A nanobody against the transcription antitermination protein NusB

The surface covered by this nanobody lay mostly on helices of NusB, a transcription antitermination protein from Alphaproteobacteria. It offered aliphatic and aromatic side chains, exposed backbone groups, and several polar and acidic residues.

Target sequence: MTGAAGTFGAASTKSTPAGRRRSAARLAAVQALYEMDMAGAEADEVLEEFLQMRWRHGAAHDDASGPAPRGGDDTPDGGAMTEPDNEFLGDLVHGVSTRRQELDGLIAQALSGERTVDRLETLLRVILRGGAYELSAKPDVPAAVVITEYLDVAHAFFDDKGVSLVNGVLDHLARNLRAGEF

Starting nanobody: QLQLVESGGGLVQAGGSLRLSCTASGRPGVMGWFRQGPGKEREFVASIIWNYGVTYYADSVKGRFTISRDNAKNTLYLQMNSLKSEDTAVYYCAKAAPGFFPFDGRYIEGYVVWGKGTRVTVSS

Backbone model:
């Protein structure tokens, strides 16, 4: 069962610089929250590490489908990565961390069968917390956009089964938290 | 199932350059380059989150090596410049398990598909 949102989601906020910066912030937030769960680190420690990351400006940019990337000069092949919106990044990491128990409760209500939040793979759990946070705390972001953005993150790391789980949980939460948008 | 095939290794003089390639079958994800020098443990070199182009580098190669990819060819690259004798190693391409997302390759055990390696020898 594949969700409708895949890499070709209907809401494309990545078409603008601000939208690309927010999408980059969501990926960075998921990465930070993942590290917090894996290592037991505090939000401020992980955010500071992210900002001091050895080469956060060296990410490749790939909007070409052509021949082998150009190399051999001082710049990364294919261009520069979009910088995260750092204010949004901080809000996501701190907001999820502060409200973790509440968000896990919302996620648990959407899980079926034998699944519990604690038994989810770490990255799935973190993605769901990010989506749940935005759905509950960011009414100015349309639910469809939130779902699409976190499905894009899930799609980068999981097969169809993982993506379908994220889609199902976030769709359930959106219908309960954002009923007027459906 | 994902298969990883490295190429591009060889003998090069100190200060020289080489480009390694790694062709993947199947969906990439988080991919990286690792290396194992004589008598040393396998160590992280660089990694990339494929869909986003986000990259990480070990301090020892930062500024000299560049990881990149070509989506059309499903191919990962490592451009190695200003090579030093300390860079002599077998270089391995690797793919992380689904759902594994370390900041800087800290968790080598999360990389579960490995190529057979390509040897790079840097002579003085």
């Amino acid at each position: 069962m594949t969700g409708a949102a895949g890499t070709f989601g209907a809401a494309s906020t990545k078409s603008t610089p601000a939208g690309r910066r927010r999408s980059a912030a969501r990926l960075a937030a998921v990465q930070a929250l993942y590290e917090m769960d894996m290592a037991g680190a505090e939000a401020d420690e992980v955010l500071e590490e992210f900002l001091q990351m050895r080469w956060r400006h060296g990410a490749a940019h790939d909007d070409a489908s052509g021949p082998a990337p150009r190399g051999g000069d001082d710049t990364p092949d294919g261009g520069a990565m979009t910088e995260p919106d750092n204010e949004f990044l901080g809000d996501l990491v701190h907001g999820v961390s502060t409200r973790r128990q509440e968000l896990d409760g919302l996620i648990a209500q959407a899980l079926s069968g034998e699944r519990t939040v604690d038994r989810l793979e770490t990255l799935l759990r973190v993605i769901l917390r990010g989506g749940a946070y935005e759905l509950s705390a960011k009414p100015d972001v349309p639910a469809a956009v939130v779902i699409t953005e976190y499905l894009d993150v899930a799609h980068a790391f999981f097969d169809d089964k993982g993506v379908s789980l994220v889609n199902g949980v976030l769709d359930h939460l959106a219908r309960n938290l954002r009923a007027g948008e459906f | 199932q994902l298969q990883l095939v490295e190429s591009g290794g060889g003998l090069v003089q100190a200060g020289g350059s080489l480009r390694l390639s790694c062709t993947a079958s199947g969906r990439p994800g988080v991919m990286g380059w690792f290396r194992q020098g004589p008598g040393k443990e396998r160590e992280f070199v660089a990694s990339i989150i494929w869909n986003y182009g986000v990259t990480y580098y070990a301090d020892s190669v930062k500024g000299r090596f560049t990881i990149s990819r070509d989506n059309a060819k499903n191919t990962l690259y490592l451009q190695m410049n200003s090579l030093k004798s300390e860079d002599t190693a077998v270089y391995y391409c690797a793919k992380a398990a689904p759902g594994f997302f370390p900041f800087d390759g800290r968790y080598i055990e999360g990389y579960v598909v490995w190529g057979k390696g390509t040897r790079v020898t840097v002579s003085s």

All structures and outcomes were computed: a predicted interface was scored, and nothing was measured. Numbering is sequential along each chain and follows no antibody scheme. Mutations always belong to the binder, and each mutant was compared with the parent sequence, the best design up to that point.

1. The mutant combined R27K in CDR1, G53S in CDR2 and G99N in CDR3. R27 had grazed target H155, G53 had no stable contact, and G99 had formed a backbone-to-backbone hydrogen bond with target F157. The combination was far inferior by the score, with no reliable binding mode. A side chain at 99 may have crowded the paired backbones, although its effect was not isolated.

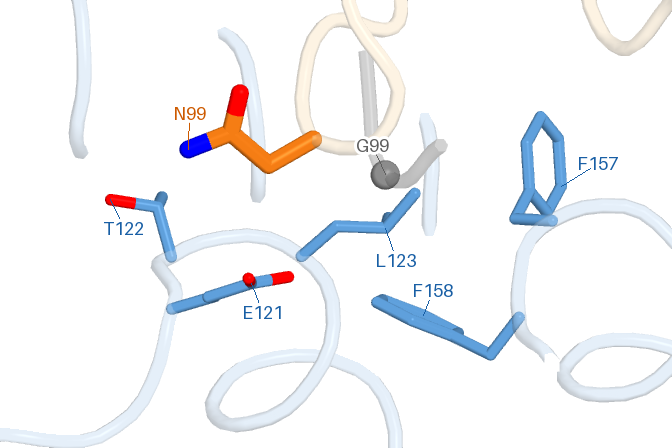
G99N beside target L123, F157 and F158, with the old side chain gray, the new one orange and target residues blue. Only one of the repeated predictions is pictured each time, with dashes for its possible hydrogen bonds; some don't hold up in repeat predictions, and the text doesn't count them.

2. Y56L, just after CDR2, came with F100H in CDR3. Y56 had hydrogen-bonded to target Q31 and rested on target M53, while F100 had brushed target Y34, M38 and F157. The pair was expected to hurt. L56 only grazed target R56, and H100 held no contact. As the binder shifted, its Y52 reached target D152, but its F101 lost target L27, V30 and Y34, a plausible source of the decline.

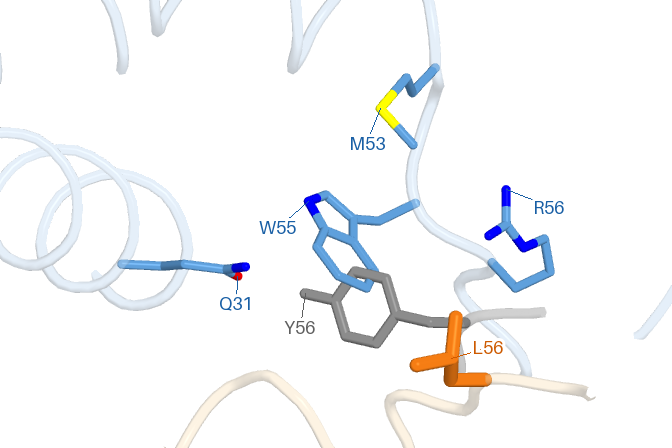
Y56L near target Q31, M53 and R56.

3. N51H and Y52V altered neighbors in CDR2. N51 had touched target A156, and Y52 had covered target L27, V153 and A156, hydrogen-bonding to the V153 backbone. By the score this mutant was far inferior, and it could not be placed with confidence. Valine may have been too short to span the patch, or histidine too bulky beside it.

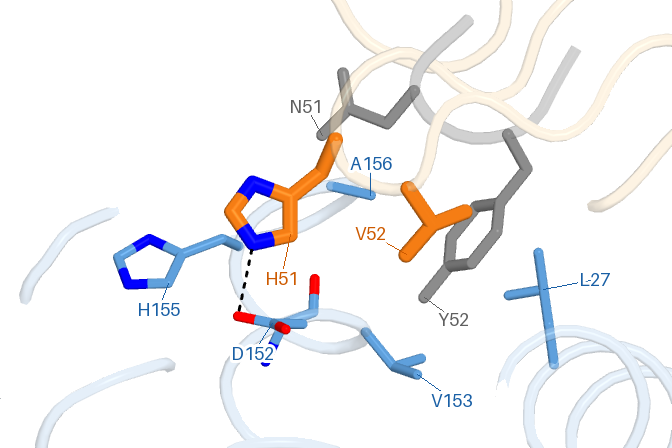
Y52V and N51H with target L27, V153 and A156.

4. N51R and G99P replaced the asparagine lying against target A156 and the glycine paired with target F157. They were expected to hurt greatly. No dependable complex emerged. Proline lacks an amide hydrogen and restricts the backbone, so it may have disrupted the pairing, though arginine could also have contributed.

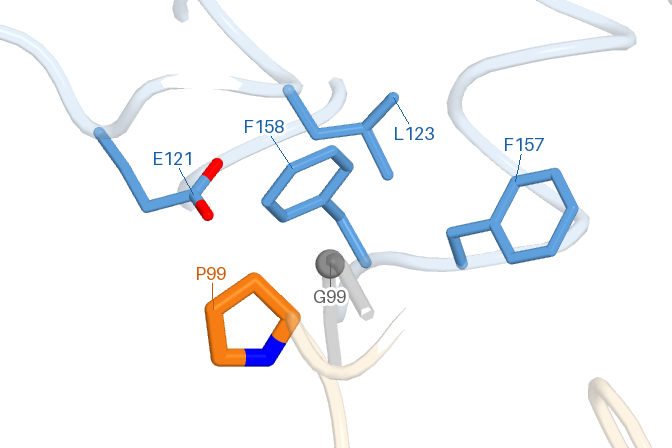
G99P beside target E121, L123, F157 and F158.

5. G99F and F103L both fell in CDR3, where G99 had bonded to the target F157 backbone and F103 had lain against target Q31, E35 and M53. The result was far inferior by the score and had no convincing placement. Three different replacements of G99 had now fared alike, suggesting little room there, although each had come with other mutations.

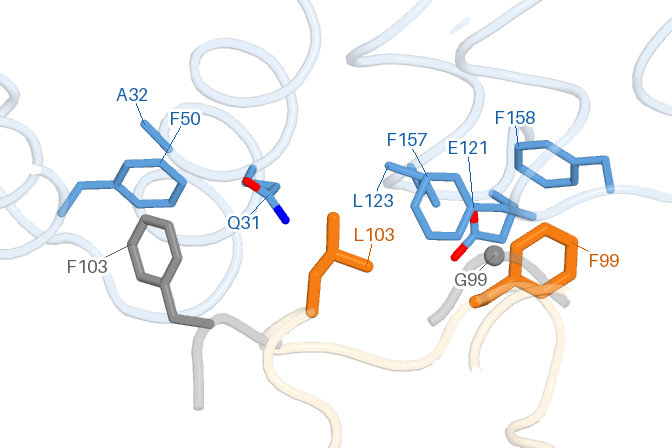
G99F and F103L with target Q31, L123 and F157.

6. V54Y and T55I enlarged two CDR2 residues. V54 had lightly touched target L27 and M81, and T55 had no regular partner. Together they were expected to hurt. In a shifted complex, Y54 met target L27 and W55, and I55 met target H61. These added contacts did not explain the decline.

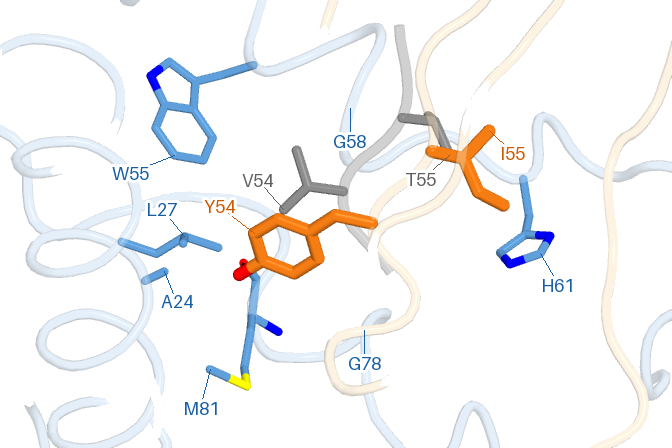
V54Y and T55I near target L27, W55 and H61.

7. R27P and P102L changed residues that had only skimmed target H155 and Q31, respectively. The mutant scored as inferior to the parent sequence. L102 reached target Y34 and E35, binder P28 met target F157 and F158, and binder G29 gained a backbone hydrogen bond with target A156. However, binder F101 lost target L27 and V30 in the shift, which may have outweighed those gains.

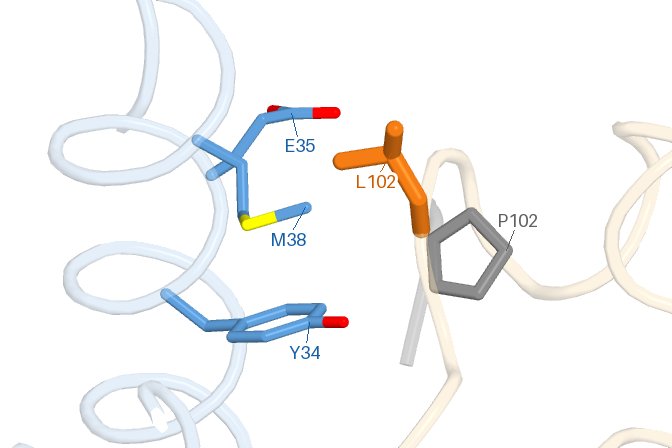
P102L beside target Y34, E35 and M38.

8. Y52F in CDR2 accompanied P98E in CDR3. Y52 had covered target L27, V153 and A156 and bonded to the V153 backbone, whereas P98 had grazed target E121, F157 and F158. The pair was expected to help, and this mutant became the parent sequence. F52 lost the hydrogen bond but kept the packing and added target D152. E98 lay against target F158 and D159 and hydrogen-bonded to the D159 backbone, despite their like charges. With the binder repositioned, its N51 bonded to the target H155 backbone and its F103 reached target Y34. The hydroxyl at 52 thus seemed dispensable, though neither mutation alone could be credited.

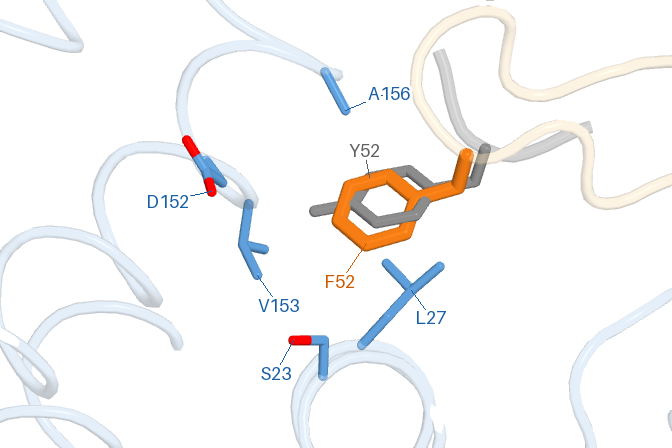
Y52F among target L27, D152, V153 and A156.

9. N51S and G53K flanked binder F52. N51 had bonded to the target H155 backbone and touched target A156, while G53 had brushed target G58 and A60. The mutant was superior by the score, and both mutations were carried forward. S51 kept only a slight contact with target A156, K53 formed a salt bridge with target D73, and a shift brought binder I49 onto target L27. Either the charge pair or the room freed by serine might have helped.

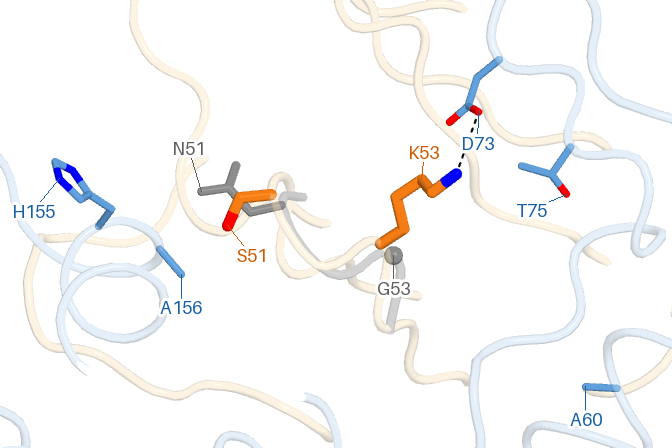
G53K and N51S with target D73, H155 and A156.

10. G29D, F52M and F101E touched all three CDRs. G29 had grazed target A156, F52 had covered target L27, D152, V153 and A156, and F101 had nestled among target L27, V30, Q31, Y34, L123 and F157. The set was expected to hurt severely, and no trustworthy placement remained. Burying a carboxylate in the largely nonpolar pocket around position 101 was a likely cost, inseparable here from the other changes.

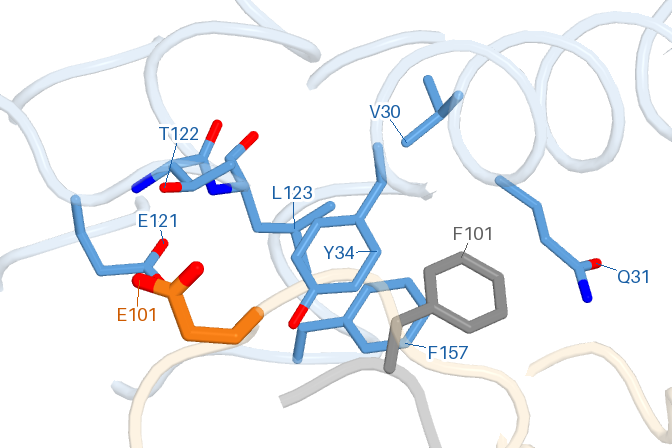
F101E, overlaid on the parent's pose, with target V30, Y34, L123 and F157.

11. G29A added a methyl group near target A156, and F101Y added a hydroxyl to the ring seated by target Y34, L123 and F157. The mutant proved far inferior by the score, leaving its binding mode uncertain. The pocket may have excluded the hydroxyl, or CDR1 may have needed glycine's flexibility.

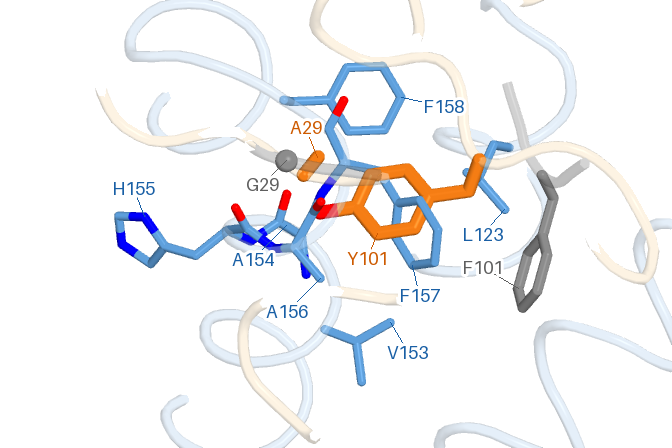
F101Y and G29A, overlaid on the parent's pose, with target L123, A156 and F157.

12. S51M and F101W enlarged the serine skimming target A156 and the ring filling the pocket by target L123 and F157. They were expected to hurt greatly. The complex could not be modelled reliably. Excess bulk at either position was a reasonable explanation, consistent with the earlier results for histidine and arginine at 51.

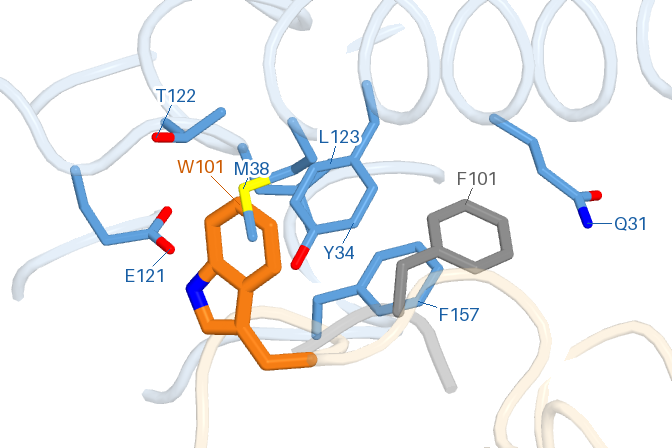
F101W, overlaid on the parent's pose, with target Q31, Y34, L123 and F157.

13. Y56L, F103M and D104S came together. Y56 had hydrogen-bonded to target Q31 and leaned on it and target M53, F103 had touched target Q31 and E35, and D104 had no lasting contact. Superior by the score, this mutant became the parent sequence. M103 lay against target Y34 and E35, L56 and S104 held no stable contacts, and binder I49 lost target L27 in the shift. Flexible methionine may have fitted the helix better, or removing a negative charge may have suited the acidic surroundings. Y56L had also appeared in the inferior second mutant, so its own effect remained unclear.

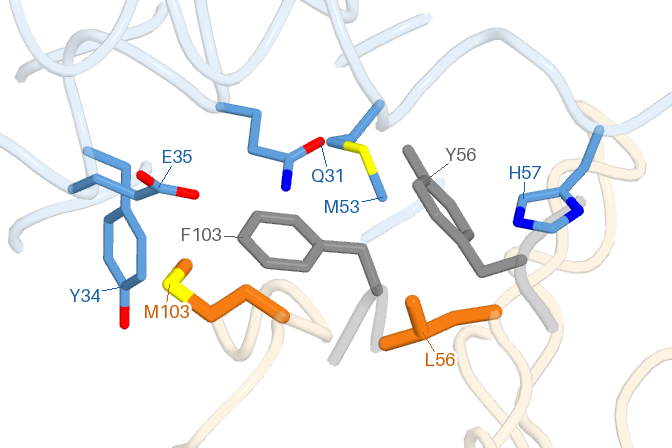
F103M and Y56L near target Q31, Y34, E35 and M53.

14. E98M and F101V changed CDR3. E98 had contacted target F158 and D159, bonding to the latter's backbone, and F101 had touched target L27, Q31, Y34, L123 and F157. The pair was expected to hurt substantially. M98 kept the packing without the hydrogen bond, and V101 no longer reached target L27. The binder shifted, bringing its I49 onto target L27, while its R27 lost a salt bridge to target D159. An underfilled pocket and the missing polar contacts may both have mattered.

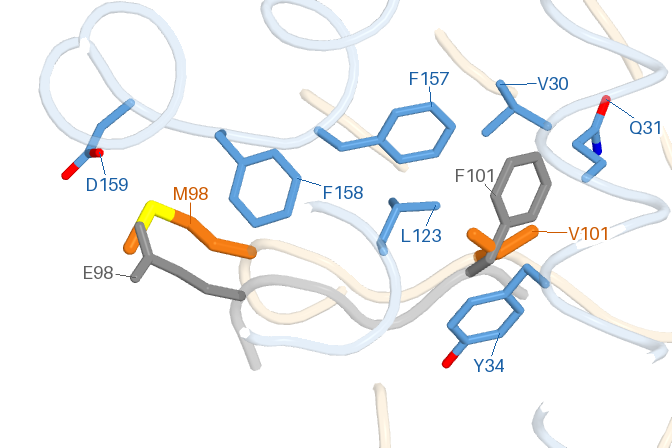
F101V and E98M with target Y34, L123, F157 and D159.

15. R27M and V30R lay in CDR1. R27 had formed the salt bridge with target D159 and a hydrogen bond to the target H155 backbone, and binder V30 had rested on target F157. The score marked this mutant as far inferior, and it had no credible placement. Methionine could not reproduce those polar contacts, and a long, charged arginine probably fitted poorly where valine had been.

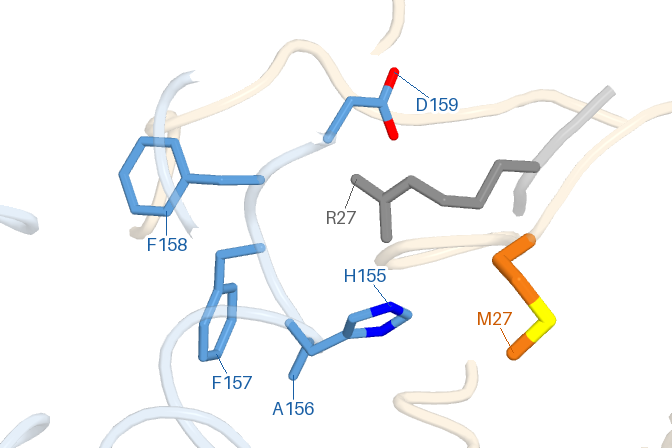
R27M beside target H155, F157 and D159.

16. I48L, K53T and T55H fell in the CDR2 region. In this parent sequence neither I48 nor K53 held a steady contact, the earlier salt bridge having lapsed, and T55 only brushed target H57. The combination was expected to hurt greatly. The binder shifted, L48 and T53 found no stable partners, and H55 grazed target M81. The contacts did not account for so large a loss.

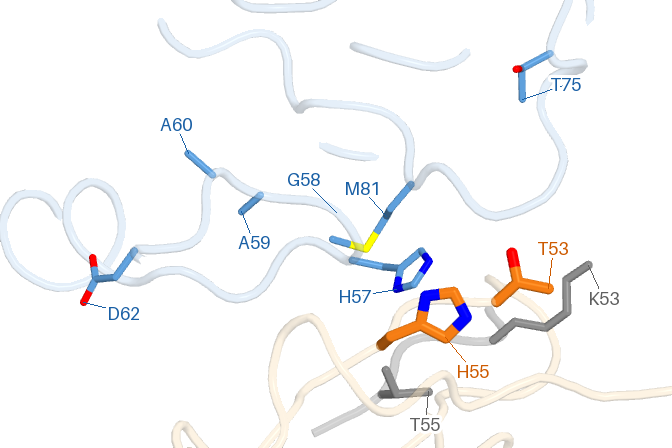
K53T and T55H near target H57, A60 and M81.

The best design was the thirteenth mutant, which carried N51S, Y52F, G53K, Y56L, P98E, F103M and D104S. It was far superior to the start by the score, and its interface was predicted with confidence.

Final nanobody: QLQLVESGGGLVQAGGSLRLSCTASGRPGVMGWFRQGPGKEREFVASIIWSFKVTLYADSVKGRFTISRDNAKNTLYLQMNSLKSEDTAVYYCAKAAEGFFPMSGRYIEGYVVWGKGTRVTVSS

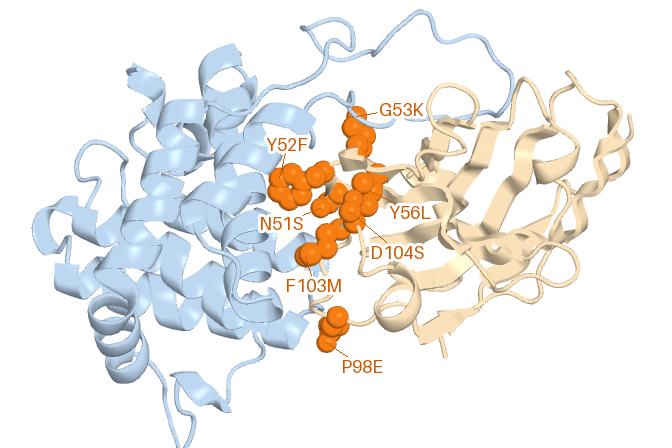
The final complex, with the target pale blue, the binder pale orange and side chains differing from the start as orange spheres.

The predictions favored a binder built around two phenylalanines: F101 in the pocket formed by target L27, Q31, Y34, L123 and F157, and F52 across target L27, D152, V153 and A156. Binder V30 and I49 supplied aliphatic packing against target F157, while binder G99 paired with its backbone. Binder V54 added nonpolar contact with target L27, and binder M103 lay along target Y34 and E35. At the polar edge, binder R27 engaged the target H155 backbone and D159 side chain, and binder E98 bonded to the target D159 backbone.

Because every mutant combined mutations, the cautions remained inferences. The predictions disfavored replacing binder G99, putting anything charged, more polar, larger or smaller at 101, losing the ring at 52, adding bulk at 51, and removing the arginine at 27. Extra peripheral contacts were no assurance of stronger predicted binding.